The target was the class H tetracycline repressor protein from Actinomycetaceae, in a sequence that may represent only one domain.

Target sequence: MNTVLTGRRAGLSRELIVKQAVQLSAISGVEGWSVRDIARELGVVPSVIYHYFPNKEAICDAVVDRVCVGIEVPDPDLEWKAWFRAMAHNLRPALLAYPGITDRFARGKFNEQFLPMIDGAWVKLQELSLHYPERFETN

Starting nanobody (VHH): QVQLVESGGGLVRTGGSLRLSCAASGSISSNMLFKWYRQAPGLQREWIATIAFRGFVAYASSVEGRFTGSRENEETVYLYLNNLEPEDTAVYYCEVVDYIEKESYWGQGTQVTVSS

Here is the predicted structure of the unmutated complex.
Amino acid sequence: MNTVLTGRRAGLSRELIVKQAVQLSAISGVEGWSVRDIARELGVVPSVIYHYFPNKEAICDAVVDRVCVGIEVPDPDLEWKAWFRAMAHNLRPALLAYPGITDRFARGKFNEQFLPMIDGAWVKLQELSLHYPERFETN
Amino acid sequence: QVQLVESGGGLVRTGGSLRLSCAASGSISSNMLFKWYRQAPGLQREWIATIAFRGFVAYASSVEGRFTGSRENEETVYLYLNNLEPEDTAVYYCEVVDYIEKESYWGQGTQVTVSS
Repeated sequence: MNTVLTGRRAGLSRELIVKQAVQLSAISGVEGWSVRDIARELGVVPSVIYHYFPNKEAICDAVVDRVCVGIEVPDPDLEWKAWFRAMAHNLRPALLAYPGITDRFARGKFNEQFLPMIDGAWVKLQELSLHYPERFETN
Repeated sequence: QVQLVESGGGLVRTGGSLRLSCAASGSISSNMLFKWYRQAPGLQREWIATIAFRGFVAYASSVEGRFTGSRENEETVYLYLNNLEPEDTAVYYCEVVDYIEKESYWGQGTQVTVSS
């Protein structure tokens, strides 16, 4: 009979759960695993995971936060095309390594840590609007 | 290492307006965000707005349209409180969060009181 781990065991933590979810995300994408998959890899039942996270979405948010930490926002003095190219370059390693991040961004799922990136993009769009007002005002 | 001072609170009648300010001492980087919160007596602290380094502002739905955040410079942000109601009575707090160094700094708050 296999012993099922319950509750808080030595070594189990929010950090360990997120680390395991990061590993699964590299294989199956950020949303491509289940809480059961994490529990199986850690040798616990799914209810133990829910003591640390209210749902799968919270774990997905934590995965994205962890794998995107430290991504730099480009020099604000860059021309808008160069700025967006540099931003895409800075994001690219995470987007390639962890399928599903782009899909989450497209659905508007941004954690607060991404506000600096949004802030930089907002400035560049304002600069573009000033140079090509007909393009933004009529569209 | 950042120290924050909020100011601009006071007593105002229903329908009135106030401008709060938050001034930082120390070095503020582009990865730091200014955040406004409020806490009414006996309630949990409520997030109100986040002001990014270059002026992008995100608002809580409860205050959108009535409150406006803005940035004067790298060290100072404002929160314009308009059409105030008694339910807006609270201590208003400023936080600066550094998402790179994972550090958070808080001011001591400024009281806003809205009379009927």

The starting site was a helical surface on which two acidic target residues, Glu112 and Asp119, lay among hydrophobic ones. The nanobody's Lys35, Thr50 and Tyr99 made polar contacts with Glu112, while the backbone of its CDR2 hydrogen-bonded to Asp119. Binder Leu33 rested on target Leu115 and Pro116, and binder Phe56 covered Leu115, Ile118, Asp119 and Trp122.

Residues are numbered sequentially along each chain, not by an antibody scheme. Every mutation was in the binder, and each mutant was compared with the parent sequence, meaning the best design at that point. All structures and binding outcomes were computed, with none measured experimentally.

## Mutant 1: F53Y

F53Y in CDR2 left predicted affinity about the same, and the parent sequence was kept. Phe53 only grazed target Asp119, as did the tyrosine, so the added hydroxyl found no new partner.

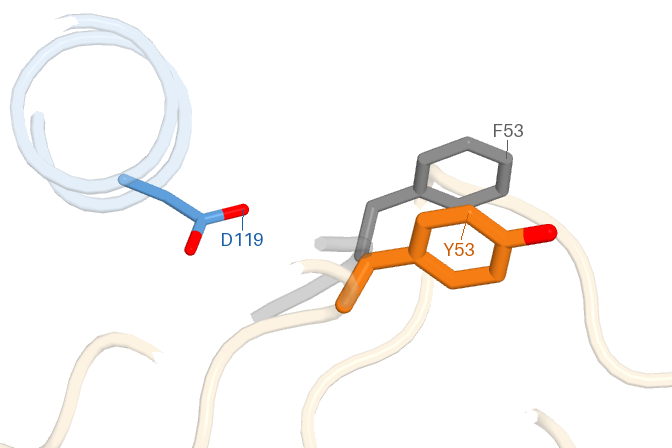
F53Y beside target Asp119, with the old side chain in gray, the new one in orange and the target in blue. Each close-up shows one of several predicted models, with close polar atoms joined by dashes; the text goes by what most predictions agree on, which may be fewer bonds.

## Mutant 2: L33I, A52Y, I100Q

Combining L33I, A52Y and I100Q decreased predicted affinity. In the parent sequence, Leu33 lay against target Leu115 and Pro116, Ala52 lay against Asp119, and Ile100 in CDR3 hardly reached Gly70. The mutant could not be placed reliably on the target. A tyrosine may have been too large for the alanine's space, but the three mutations were not separated.

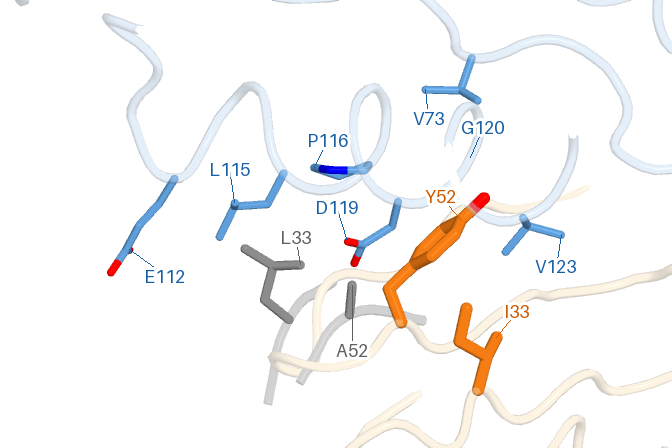
A52Y and L33I among target residues including Leu115, Pro116 and Asp119.

## Mutant 3: L33K, F53D

With L33K and F53D, predicted affinity decreased. No dependable binding pose emerged, so any explanation rests on the old contacts. Lysine would have put a charge against the target's nonpolar Leu115 and Pro116, and aspartate might have been repelled by Asp119.

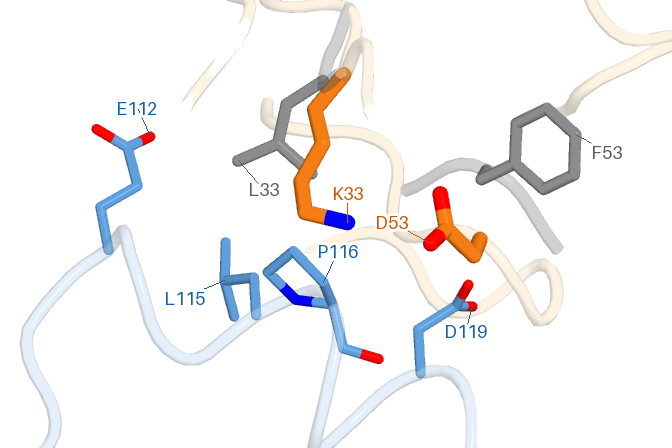
L33K and F53D overlaid on the parent pose, with target Glu112, Leu115, Pro116 and Asp119.

## Mutant 4: N31S, R54K

N31S in CDR1 and R54K in CDR2 greatly increased predicted affinity, and this mutant became the parent sequence. Asn31 had made no consistent contact, whereas Ser31 sat against Pro76 in a target loop. Lys54 kept the arginine's backbone hydrogen bond to Asp119 and its contacts with Asp119 and Val123, and also reached Trp122.

The whole nanobody shifted. Its Trp47, Thr50 and Ala58 gained packing against target Glu112 while Lys35 lost its own, Leu33 left Leu115, and Gly55 lost its backbone bond to Asp119. The gain may have come from this new seating, and neither mutation can be credited alone.

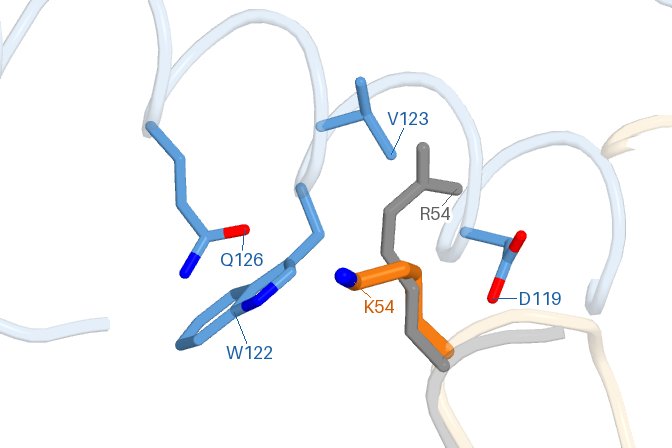
R54K with the old binder overlaid on the new pose, near target Asp119, Trp122, Val123 and Gln126.

## Mutant 5: S30R

S30R in CDR1 increased predicted affinity and was carried forward. Ser30 had only brushed target Pro76 and Asp119. Arg30 lay along Pro76, hydrogen-bonded to its backbone and formed salt bridges with Asp77 and Glu127. Binder Lys54 also gained a hydrogen bond to Gln126. The long, positive arginine thus linked acidic groups on the target's loop and helix, which apparently outweighed the nearby like charge of target Lys124.

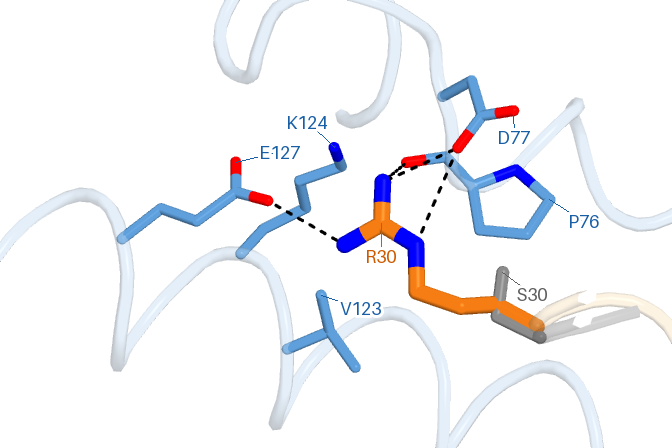
S30R with target Pro76, Asp77, Val123, Lys124 and Glu127.

## Mutant 6: S31R, F53S

S31R with F53S made no appreciable difference to predicted affinity, and neither was retained. Arg31 stayed on target Pro76 and added a salt bridge with Asp75. Ser53 kept the backbone hydrogen bond to Asp119 that Phe53 now made and added another bond to that residue. However, binder Ile100 lost contact with Pro76. That loss, or the cost of stripping water from polar groups, may have offset the new bonds.

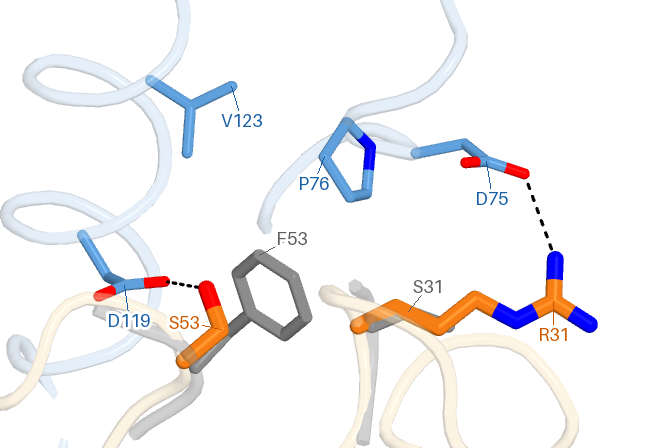
F53S and S31R with target Asp75, Pro76, Asp119 and Val123.

## Mutant 7: F53Y

When F53Y was made in the current parent sequence, predicted affinity was essentially unchanged, and the mutation was not kept. Tyr53 preserved the backbone bond to target Asp119 and added contact with Val123. A backbone bond does not require a particular side chain, which may explain this position's tolerance of tyrosine and serine.

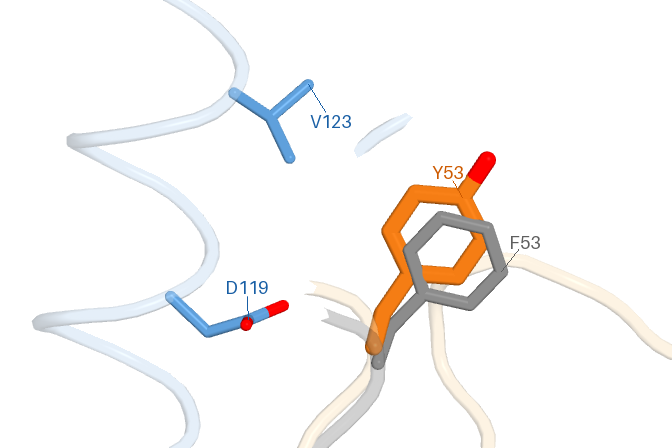
F53Y next to target Asp119 and Val123.

## Mutant 8: A58V

A58V in CDR2 decreased predicted affinity. Alanine and valine both rested on target Glu112 and Leu115, so the contacts did not explain the result. Possibly the branched valine fitted less comfortably where a methyl group had sufficed.

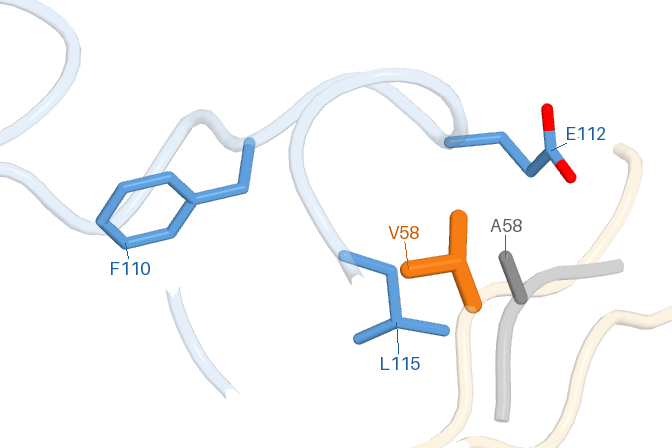
A58V with target Phe110, Glu112 and Leu115.

## Mutant 9: K35Q, F56W, Y99L

Together, K35Q, F56W and Y99L caused a large decrease in predicted affinity, and no reliable complex was modelled. Glutamine could not have preserved the Lys35 salt bridge with target Glu112. Tryptophan enlarged the ring facing Leu115, Ile118 and Trp122, and leucine replaced a CDR3 ring that had covered Val73, Pro76 and Pro116. Any of these could have contributed.

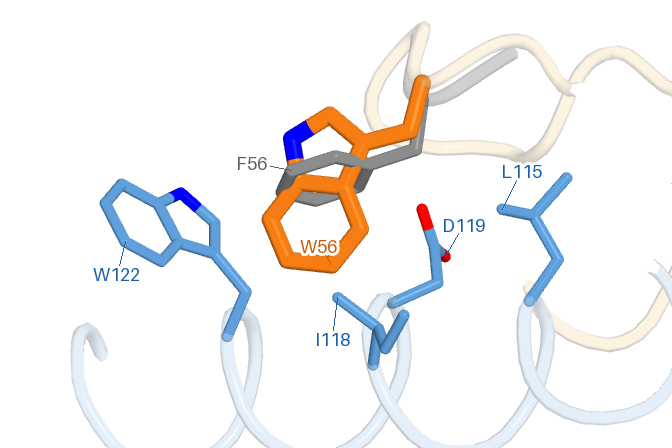
F56W overlaid on the parent pose, with target Leu115, Ile118, Asp119 and Trp122.

## Mutant 10: R30Y, L33W, T50I

After R30Y, L33W and T50I, predicted affinity decreased sharply, and the pose was too uncertain to assign new contacts. The mutations removed the charge that paired with target Asp77 and Glu127 and the threonine hydroxyl suited to bonding with Glu112. They also put a bulky ring where Leu33 had met Pro116. Lost polar interactions and crowding were both plausible causes.

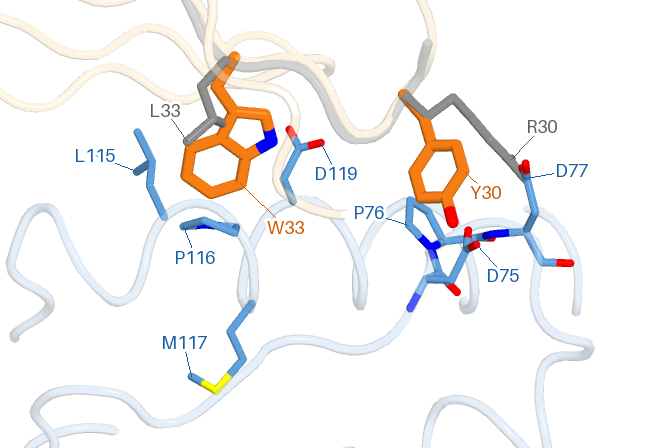
R30Y and L33W overlaid on the parent pose, near target Pro76, Asp77, Leu115 and Pro116.

## Mutant 11: F56S

F56S on its own decreased predicted affinity. Phe56 had spanned target Leu115, Ile118, Asp119 and Trp122, but serine reached only Leu115. The small polar side chain probably left too much of this largely hydrophobic patch uncovered.

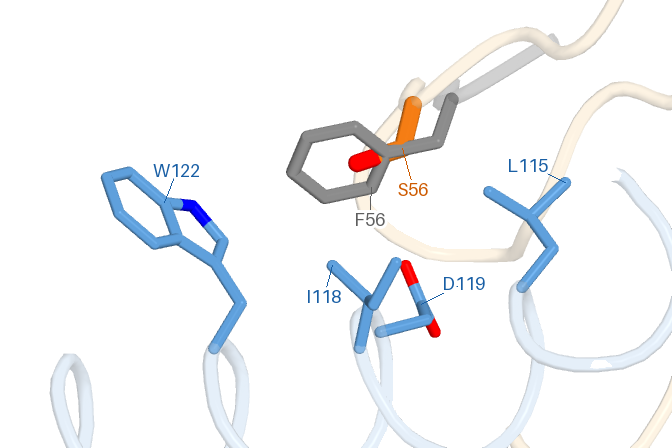
F56S facing target Leu115, Ile118, Asp119 and Trp122.

## Mutant 12: A58S, I100M

Pairing A58S with I100M greatly decreased predicted affinity. Ser58 still met target Glu112 and Leu115, and Met100, like the isoleucine, met Asp75 and Pro76. The one loss was between binder Ser31 and Pro76. The contacts did little to explain so large an effect, although a hydroxyl beside Leu115 or a more flexible side chain on the loop might have been costly.

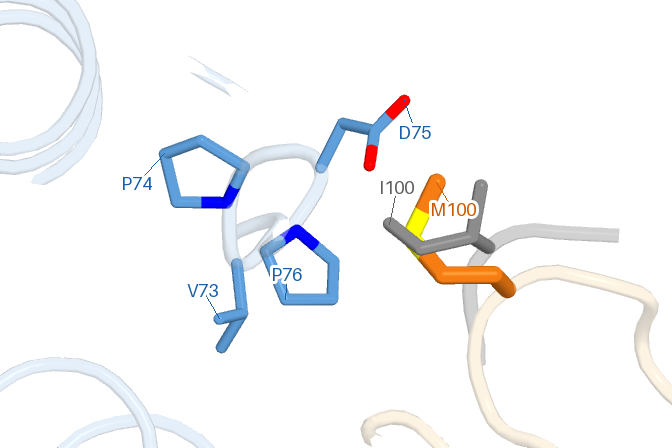
I100M beside target Val73, Pro74, Asp75 and Pro76.

## Mutant 13: F53Y, K54S, F56I

The CDR2 mutations F53Y, K54S and F56I increased predicted affinity, and all three entered the parent sequence. Tyr53 lay against target Val123, although its position lost the backbone bond to Asp119. Ser54 gave up the lysine's packing and its bond to Gln126, but kept its own backbone bond to Asp119 and added a side-chain bond. Ile56 retained Leu115 and Trp122 while releasing Ile118 and Asp119.

A short hydrogen-bond donor may have suited Asp119, with isoleucine supplying hydrophobic cover that Ser56 had lacked. F53Y alone had been neutral, which suggested that the other two mutations, or the combination, mattered more.

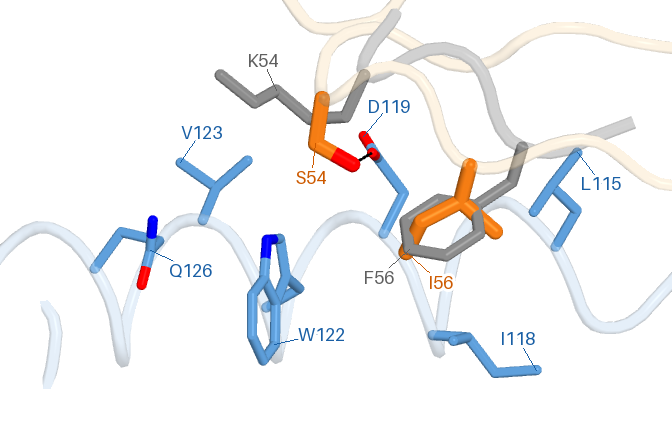
K54S and F56I with target residues including Leu115, Asp119, Trp122 and Gln126.

## Mutant 14: R30H, I56Y

R30H and I56Y brought a steep decrease in predicted affinity. His30 touched target Pro76 and Val123 but lost the arginine's salt bridges and its bond to the Pro76 backbone, as might be expected of a shorter, mostly neutral residue. Tyr56 held Leu115 but lost Trp122. Binder Leu33 regained contact with Pro116, which evidently did not compensate.

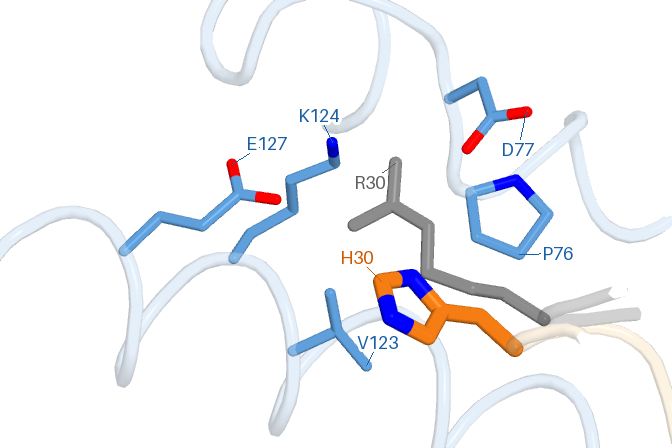
R30H with target Pro76, Asp77, Val123, Lys124 and Glu127.

## Mutant 15: R30F, A52I, G55K

With R30F, A52I and G55K, predicted affinity decreased greatly, and the binder had no trustworthy placement. Phenylalanine could not have reproduced the salt bridges of Arg30. Ala52 had sat against target Leu115 and Asp119, with Gly55 just reaching Asp119, so larger residues there may also have crowded or reshaped CDR2.

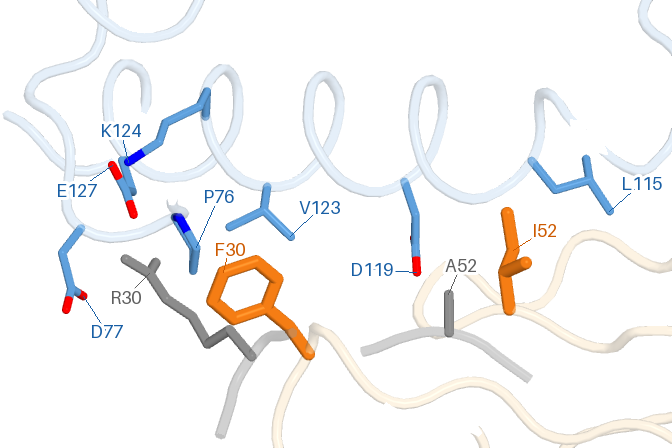
R30F and A52I with target residues including Asp77, Leu115, Asp119 and Glu127.

## Mutant 16: S31N, L33N

The CDR1 pair S31N and L33N strongly decreased predicted affinity. Asn31 still lay on target Pro76, and Asn33, like the leucine, only skimmed Pro116, so the contacts offered no explanation. Leu33 may have supported the binder's own loops, or serine may have suited position 31 better, as mutant 4 also suggested.

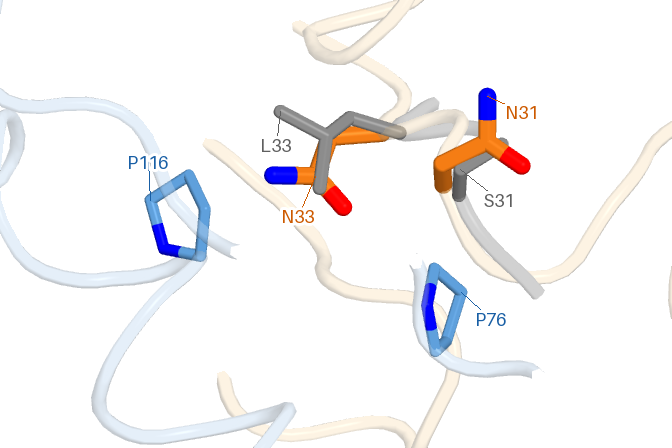
S31N and L33N with target Pro76 and Pro116.

## The final design

Mutant 13 was the best design overall, with a confidently modelled interface and a large increase in predicted affinity over the start. Relative to the starting nanobody, it carried S30R, N31S, F53Y, R54S and F56I.

Final sequence: QVQLVESGGGLVRTGGSLRLSCAASGSISRSMLFKWYRQAPGLQREWIATIAYSGIVAYASSVEGRFTGSRENEETVYLYLNNLEPEDTAVYYCEVVDYIEKESYWGQGTQVTVSS

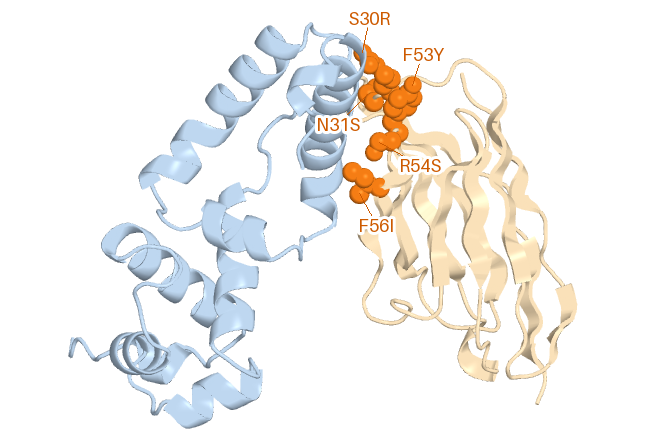
The final complex, with the target in pale blue, the binder in pale orange and the side chains that differ from the start as orange spheres.

## What the predictions favored

The predictions favored a binder that paired with the target's acidic residues while covering the hydrophobic surface between them. The clearest preference was for arginine at binder position 30, reaching target Asp77, Glu127 and the Pro76 backbone. Binder Lys35 and Thr50 supplied a charge and a hydrogen bond to Glu112, Ser54 bonded to Asp119, and Lys102 paired with Glu72, though none of these was tested alone.

Position 56 favored a hydrophobic side chain, phenylalanine or isoleucine, against target Leu115 and Trp122. The best design kept small residues at 31, 52 and 58, while its Tyr99 and Ile100 covered the target around Val73, Pro76 and Pro116. Position 53 was comparatively tolerant.

Single mutations argued against serine at 56 and valine at 58. Combined mutations argued, less specifically, against replacing Arg30 or Leu33, removing the partners of target Glu112, or enlarging binder Ala52 and Gly55.